Engineer: The target is a HypC/HybG/HupF family hydrogenase formation chaperone: MCLAFPARLVELGPDGHEGVVELWGVKRKVSLALVDKSKLIPGRTYVVVHAGFAISILDEEEAKRTLELLDEVLAEARSA

The starting antibody Fv, numbered sequentially along each chain, is: VH: QVQLQQSGAELVKPGASVKLSCKASGYNIKTGTMNWVRQRPEQGLEWIGWINSFFGETQYNEKFKGKATLTTDTSSSTAYMQLSRLTSEDSAVYFCARLNDVDDREYWGQGTLVTVSA VL: DIVMTQSPATLSVTPGDRVSLSCRASQSIGQNLHWYQQKSHESPRLLIKYASQLQSGIPSRFSGSGSGSDFTLSINSVEPEDVGVYYCQNYYSTPYTFGAGTKLELK

Analyst: All structures and outcomes here are computed, and none has been confirmed by experiment.

Engineer: What happens with heavy-chain Glu57Met plus light-chain Asn32Gly and Tyr96Phe?

Analyst: That design is a far poorer predicted binder, with no reliable placement on the target. Methionine cannot keep the salt bridge from Glu57, in CDR-H2, to target Arg28. The light-chain residues only grazed target Lys27, so the lost charge is a plausible cause, though not an isolated one.

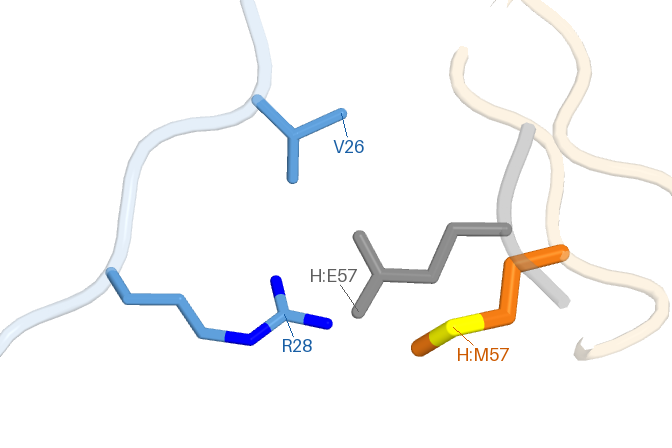
Heavy-chain Glu57Met overlaid on the earlier pose near target Val26 and Arg28, with the old side chain gray, the new one orange and target residues blue. In every panel, a dashed line is a polar contact in that particular model; only those that persist from model to model count as bonds in the text.

Engineer: How about light-chain Tyr50Ile, Tyr92Gly and Tyr96Glu?

Analyst: They are predicted to be strongly deleterious, and the pose becomes uncertain. Tyr50, in CDR-L2, lay against target Val10 and hydrogen-bonded to Glu22; isoleucine has neither its ring nor its hydroxyl. The other replacements strip aromatic rings from CDR-L3 near target Lys27.

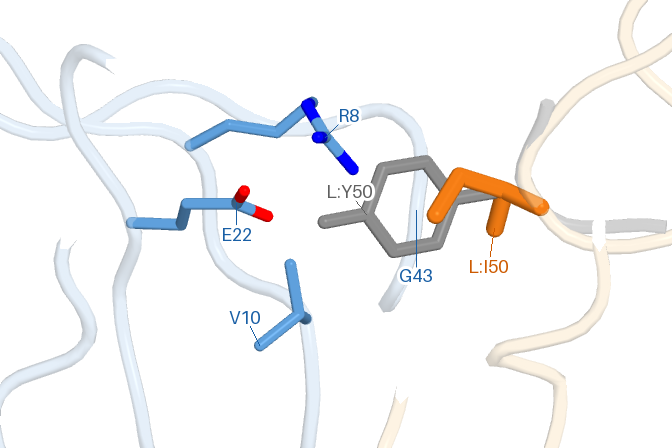
Light-chain Tyr50Ile with target Arg8, Val10, Glu22 and Gly43.

Engineer: And heavy-chain Gly32Gln and Glu57Asp with light-chain Tyr91Phe?

Analyst: This is a poorer predicted binder, again without a dependable pose. Aspartate keeps the charge but may fall short of target Arg28. Phenylalanine lacks the hydroxyl of Tyr91, a CDR-L3 residue that hydrogen-bonded to the target's Gly25 backbone, while glutamine adds bulk near target Trp24.

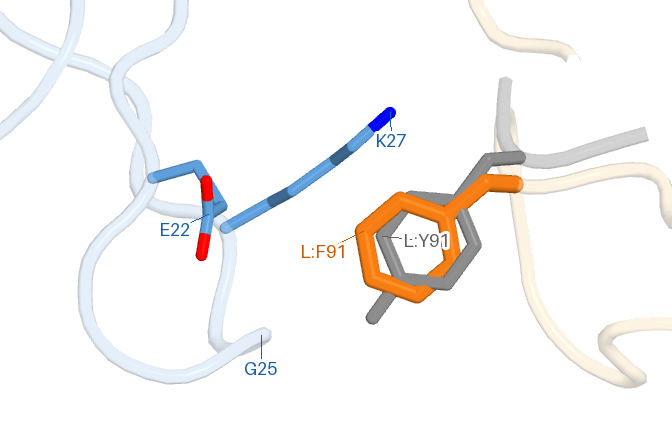
Light-chain Tyr91Phe with target Glu22, Gly25 and Lys27.

Engineer: What do heavy-chain Tyr27Gly and Asp101Met do?

Analyst: Together they are predicted to be neutral. Position 27, in CDR-H1, makes no lasting contact either way. In CDR-H3, Met101 gives up aspartate's hydrogen bonds to target Trp24 but nestles against Leu23, Trp24 and Leu67, perhaps an even trade. The starting design remains the current lead.

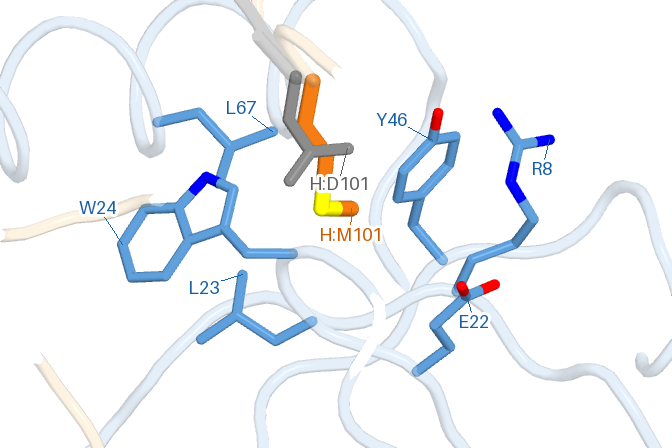
Heavy-chain Asp101Met with target Leu23, Trp24 and Leu67.

Engineer: Take heavy-chain Gly32Trp, Thr33Leu and Phe54Val.

Analyst: The result is a much poorer predicted binder that finds no clear pose. All three sit around target Trp24. Leucine cannot reproduce Thr33's side-chain hydrogen bond to its backbone, valine offers less surface than Phe54 laid against it and Leu74, and tryptophan may crowd CDR-H1.

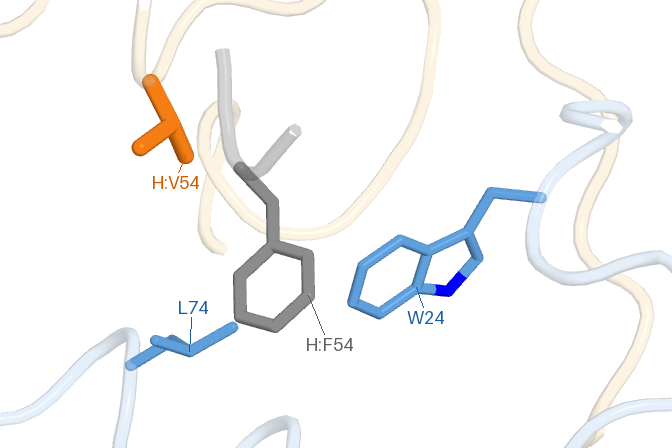
Heavy-chain Phe54Val overlaid on the earlier pose beside target Trp24 and Leu74.

Engineer: What about heavy-chain Gly32Ile with light-chain Tyr92Pro and Tyr96Thr?

Analyst: These are predicted to be highly deleterious, leaving the placement unresolved. The original residues only brushed target Trp24, Glu11 and Lys27, so contacts explain little. Replacing a flexible glycine and inserting a rigid proline might distort the loops.

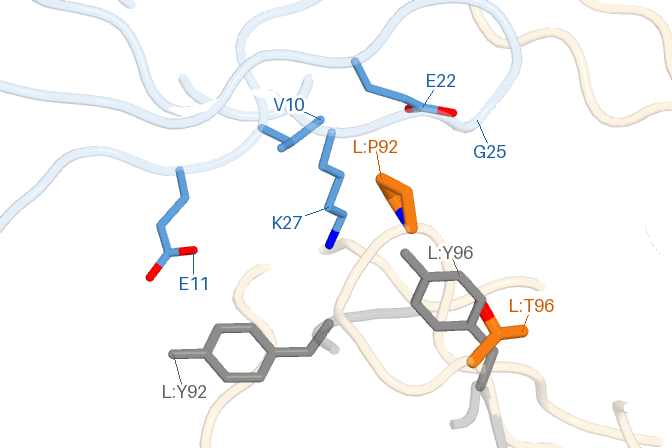
Light-chain Tyr92Pro and Tyr96Thr overlaid on the earlier pose near target Glu11 and Lys27.

Engineer: And heavy-chain Thr33Asn with Glu57Arg?

Analyst: That pair makes a far poorer predicted binder, with no trustworthy pose. Arginine puts a positive charge where glutamate paired with target Arg28, which probably repels it. Asparagine stays polar but may not fit against target Trp24 as threonine did.

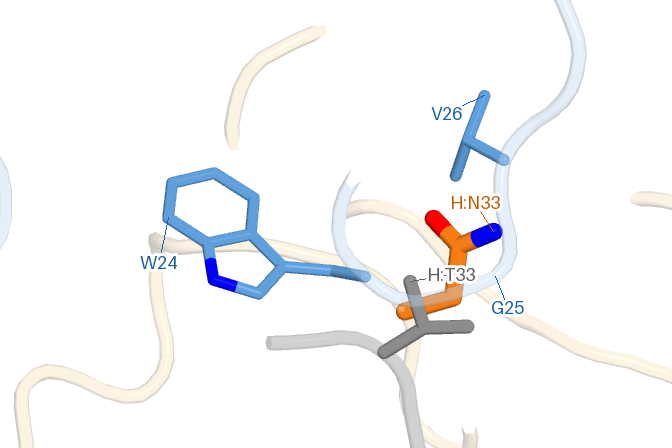
Heavy-chain Thr33Asn overlaid on the earlier pose by target Trp24, Gly25 and Val26.

Engineer: What comes of heavy-chain Tyr27Gly and Asn52Gln with light-chain Asn32Leu?

Analyst: This is a better predicted binder and becomes the current lead, with all three carried forward. In CDR-L1, Asn32 only skimmed target Lys27, whereas leucine rests on target Val10, a hydrophobic match that may help. Gln52, in CDR-H2, keeps asparagine's contact with target Val26, and Gly27 stays clear of the interface.

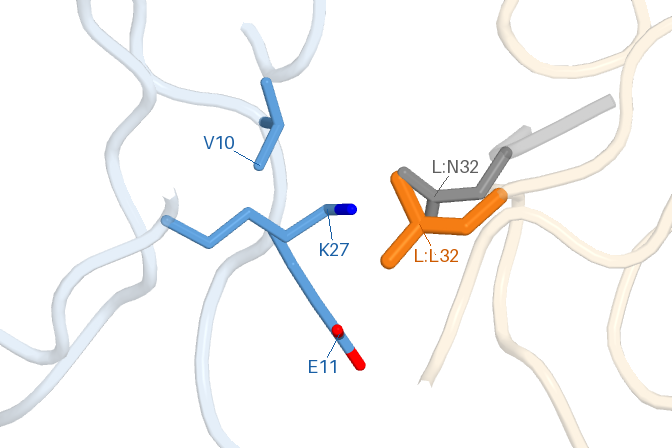
Light-chain Asn32Leu with target Val10, Glu11 and Lys27.

Engineer: How do heavy-chain Phe55Val and light-chain Tyr91Phe and Tyr96Pro fare?

Analyst: They are predicted to be severely deleterious, and no firm pose emerges. In the current lead, Tyr91 hydrogen-bonds to target Glu22 and Tyr96 to target Lys27; both replacements remove the hydroxyl. Valine also shrinks the CDR-H2 side chain covering target Trp24 and Val26.

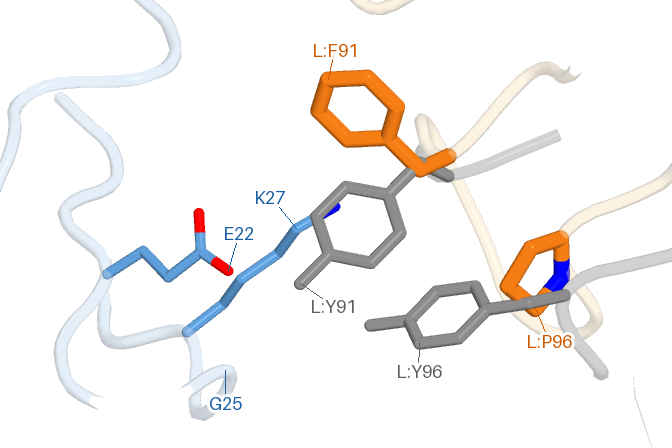
Light-chain Tyr91Phe and Tyr96Pro with target Glu22, Gly25 and Lys27.

Engineer: Consider heavy-chain Gly32Met with light-chain Tyr92Leu and Tyr96Pro.

Analyst: That is a much poorer predicted binder. Leu92 gains a backbone hydrogen bond to target Lys27, but Pro96 loses tyrosine's bond to that residue, and Met32 finds no stable partner. The missing bond or an altered loop shape could be responsible.

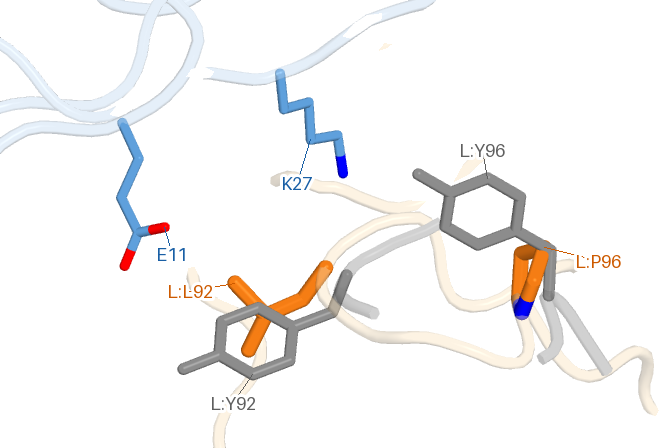
Light-chain Tyr92Leu and Tyr96Pro with target Glu11 and Lys27.

Engineer: What about heavy-chain Phe55Leu and light-chain Lys49Ile?

Analyst: The predicted effect is neutral, so neither is kept. Leucine holds on to target Val26 but loses Trp24. Isoleucine removes a positive framework charge near target Arg8, while heavy-chain Asp104 ends up near the like-charged target Glu60. Gains and losses may cancel.

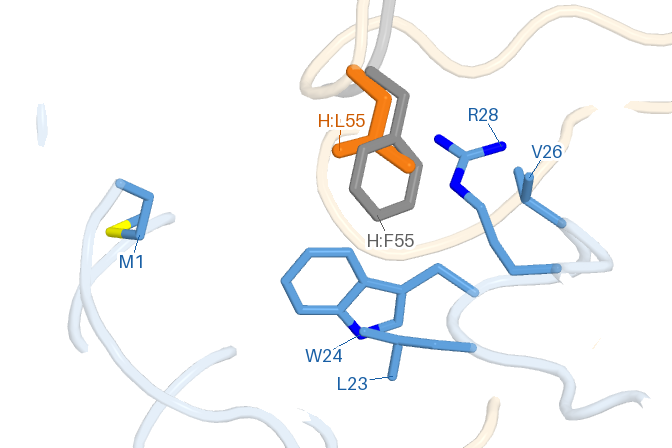
Heavy-chain Phe55Leu with target Leu23, Trp24 and Val26.

Engineer: And heavy-chain Thr33Ser with light-chain Tyr50Phe?

Analyst: These are predicted to be beneficial, and both join the current lead. Thr33 had been resting on target Gly25; the smaller serine forms a backbone-to-backbone hydrogen bond with Trp24, perhaps by letting the loop settle closer. Phe50 loses the bond to target Glu22 but still covers Arg8, Val10 and Gly43, suggesting the ring matters more than the hydroxyl.

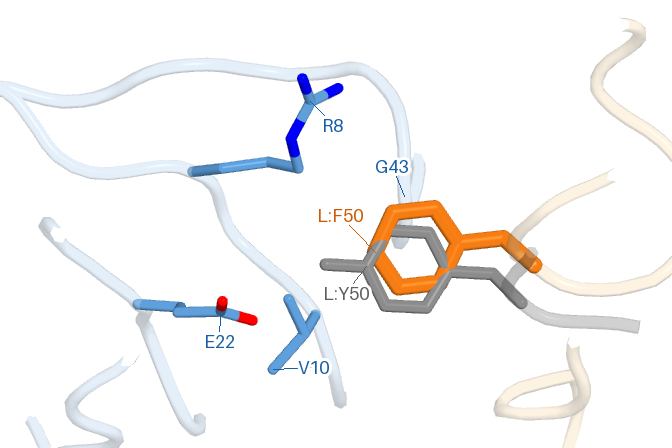
Light-chain Tyr50Phe with target Arg8, Val10, Glu22 and Gly43.

Engineer: What happens with heavy-chain Thr31Val and Phe54Tyr plus light-chain Tyr92Leu?

Analyst: They give a far poorer predicted binder. In CDR-H1, valine matches threonine's shape but cannot hydrogen-bond to target Asp71. Tyr54 still meets target Trp24 and Leu74, bringing a hydroxyl to a hydrophobic patch. Leu92 loses the contact with target Glu11 and the backbone bond to Lys27 that Tyr92 now makes.

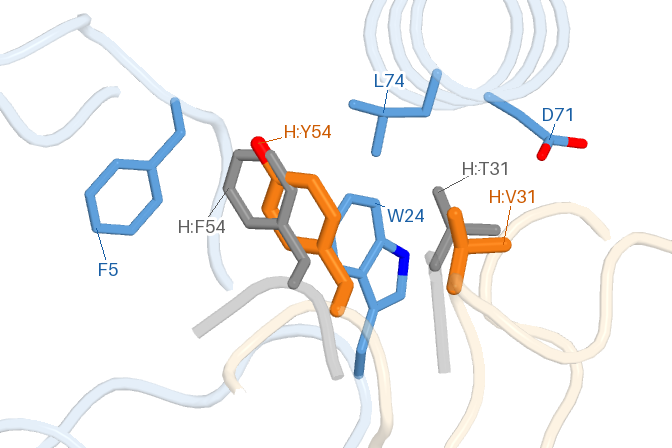
Heavy-chain Thr31Val and Phe54Tyr with target Trp24, Asp71 and Leu74.

Engineer: How about heavy-chain Phe54Tyr and Asp104Met with light-chain Tyr91Arg?

Analyst: This set is predicted to be strongly deleterious. Methionine removes the salt bridge between Asp104, in CDR-H3, and target Arg8. Arg91 keeps the backbone bond to target Lys27 but loses tyrosine's packing and its bond to Glu22. Tyr54 retains phenylalanine's contacts, so its share is unclear.

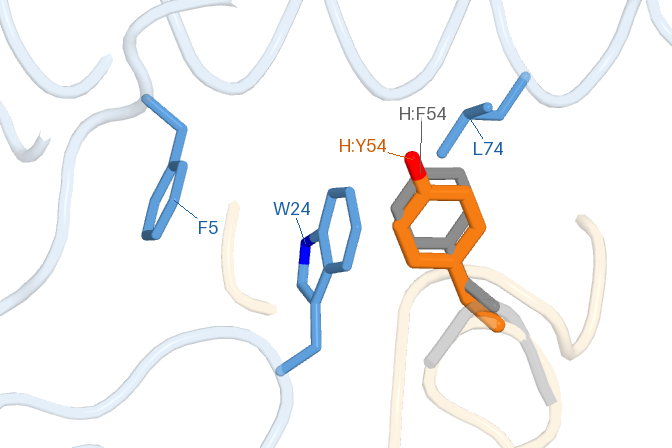
Heavy-chain Phe54Tyr with target Phe5, Trp24 and Leu74.

Engineer: Take heavy-chain Thr31Ser and Gln52Asn with light-chain Phe50Tyr.

Analyst: The design is a much poorer predicted binder. Ser31 keeps the bond to target Asp71 but loses Leu74. Asn52 trades packing against target Trp24 for a bond to its backbone, and Tyr50 regains target Glu22 while leaving Gly43. The added hydrogen bonds apparently do not repay the lost packing.

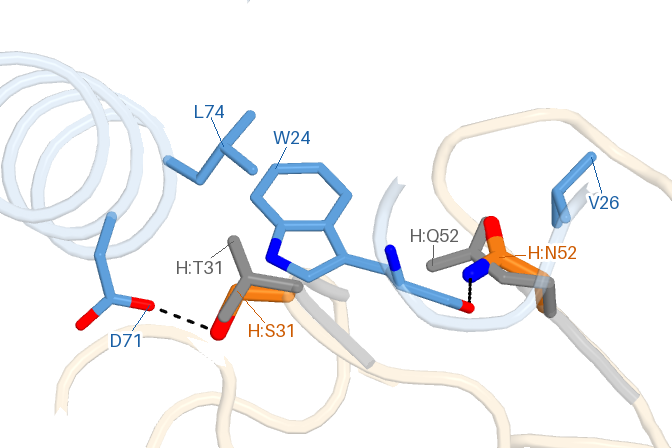
Heavy-chain Thr31Ser and Gln52Asn with target Trp24, Val26, Asp71 and Leu74.

Engineer: And heavy-chain Asn28Ser with Asp101Met?

Analyst: Predicted binding is essentially unchanged, and the current lead stays. Serine loses the CDR-H1 asparagine's hold on target Asp71, Leu74 and Ala75. Met101 again exchanges hydrogen bonding for hydrophobic contact, here with target Leu23, Trp24 and Tyr46.

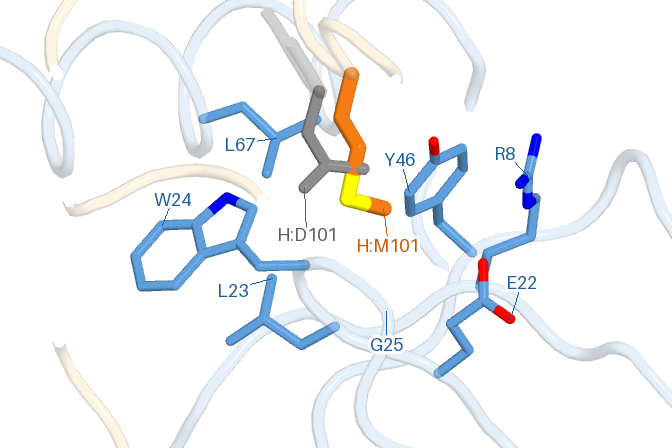
Heavy-chain Asp101Met with target Leu23, Trp24, Tyr46 and Leu67.

Engineer: What do heavy-chain Asn100Tyr and Asp101Met do with light-chain Tyr92Arg?

Analyst: They make a better predicted binder, which becomes the current lead. Asn100 had no lasting contact, but tyrosine reaches from CDR-H3 to lie against and hydrogen-bond to target Asp71. Met101 sits among target Leu23, Trp24, Tyr46 and Leu67. Arg92 keeps the contact with target Glu11 and adds a salt bridge. Both earlier designs with Met101 were neutral, so the new polar partnerships may matter more, though none is tested alone.

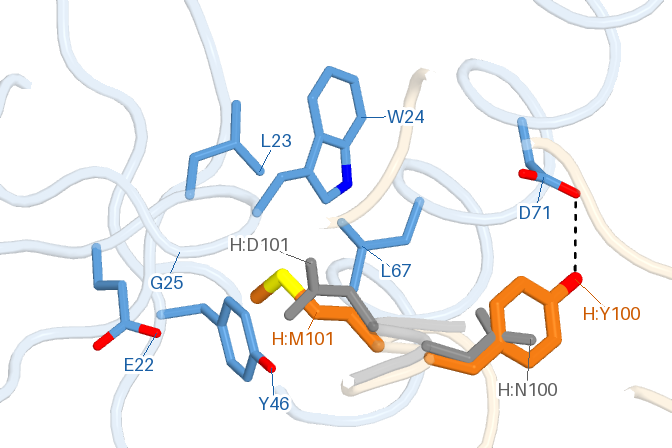
Heavy-chain Asp101Met and Asn100Tyr with target Leu23, Trp24, Tyr46, Leu67 and Asp71.

Engineer: What about heavy-chain Glu57Arg with light-chain Phe50Gln and Tyr96Ala?

Analyst: They are predicted to be highly deleterious, and the antibody shifts to a different pose. Gone are the salt bridge to target Arg28, the ring over Arg8, Val10 and Gly43, and the hydrogen bond to Lys27. Arg57 and Ala96 merely graze other target residues, and Gln50 finds no steady partner.

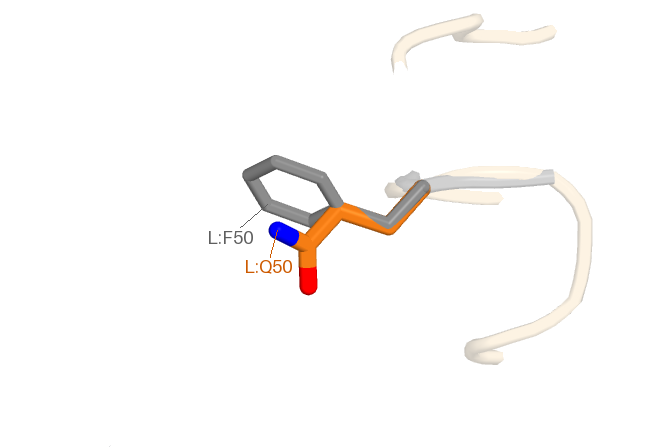
Light-chain Phe50Gln, with the old binder overlaid on the new pose and no target residue close enough to draw.

Engineer: Which design is best overall?

Analyst: The one combining heavy-chain Tyr27Gly, Thr33Ser, Asn52Gln, Asn100Tyr and Asp101Met with light-chain Asn32Leu, Tyr50Phe and Tyr92Arg. It is a far better predicted binder than the start, with a confidently modelled interface.

Its sequence is: VH: QVQLQQSGAELVKPGASVKLSCKASGGNIKTGSMNWVRQRPEQGLEWIGWIQSFFGETQYNEKFKGKATLTTDTSSSTAYMQLSRLTSEDSAVYFCARLYMVDDREYWGQGTLVTVSA VL: DIVMTQSPATLSVTPGDRVSLSCRASQSIGQLLHWYQQKSHESPRLLIKFASQLQSGIPSRFSGSGSGSDFTLSINSVEPEDVGVYYCQNYRSTPYTFGAGTKLELK

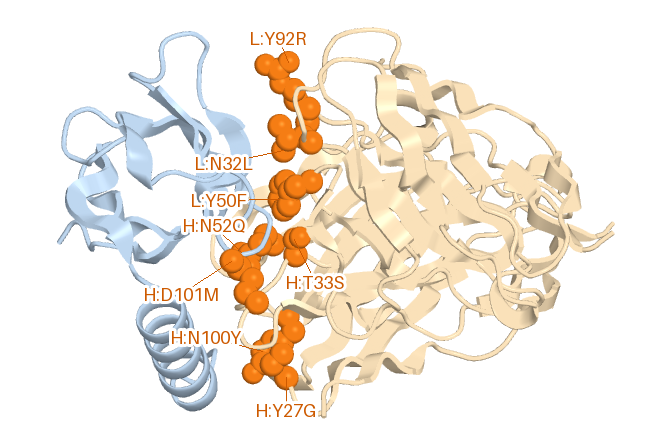
The final complex, with the target pale blue, the binder pale orange and side chains that differ from the start as orange spheres.

Engineer: What does this target want from a binder?

Analyst: The predictions favor close packing around target Trp24 and its neighbors Leu23, Val26, Leu67 and Leu74. Heavy-chain Trp50, Gln52, Phe54, Phe55, Met101 and Val102 provide it, with a small serine at 33. Target Val10 suits hydrophobic partners such as light-chain Leu32 and Phe50.

Around these patches, they favor complementary charges: heavy-chain Glu57 for target Arg28, heavy-chain Asp104 for target Arg8, and light-chain Arg92 for target Glu11. Hydroxyl-bearing side chains complete the interface, with heavy-chain Thr31 and Tyr100 bonding to target Asp71, and light-chain Tyr91 and Tyr96 to target Glu22 and Lys27.

They argue against replacing heavy-chain Gly32, Phe54 or Glu57, removing the tyrosines at light-chain 91 and 96, or losing the ring at light-chain 50. Every such design is a poorer predicted binder, although each also carries other replacements, so no single position is proven essential.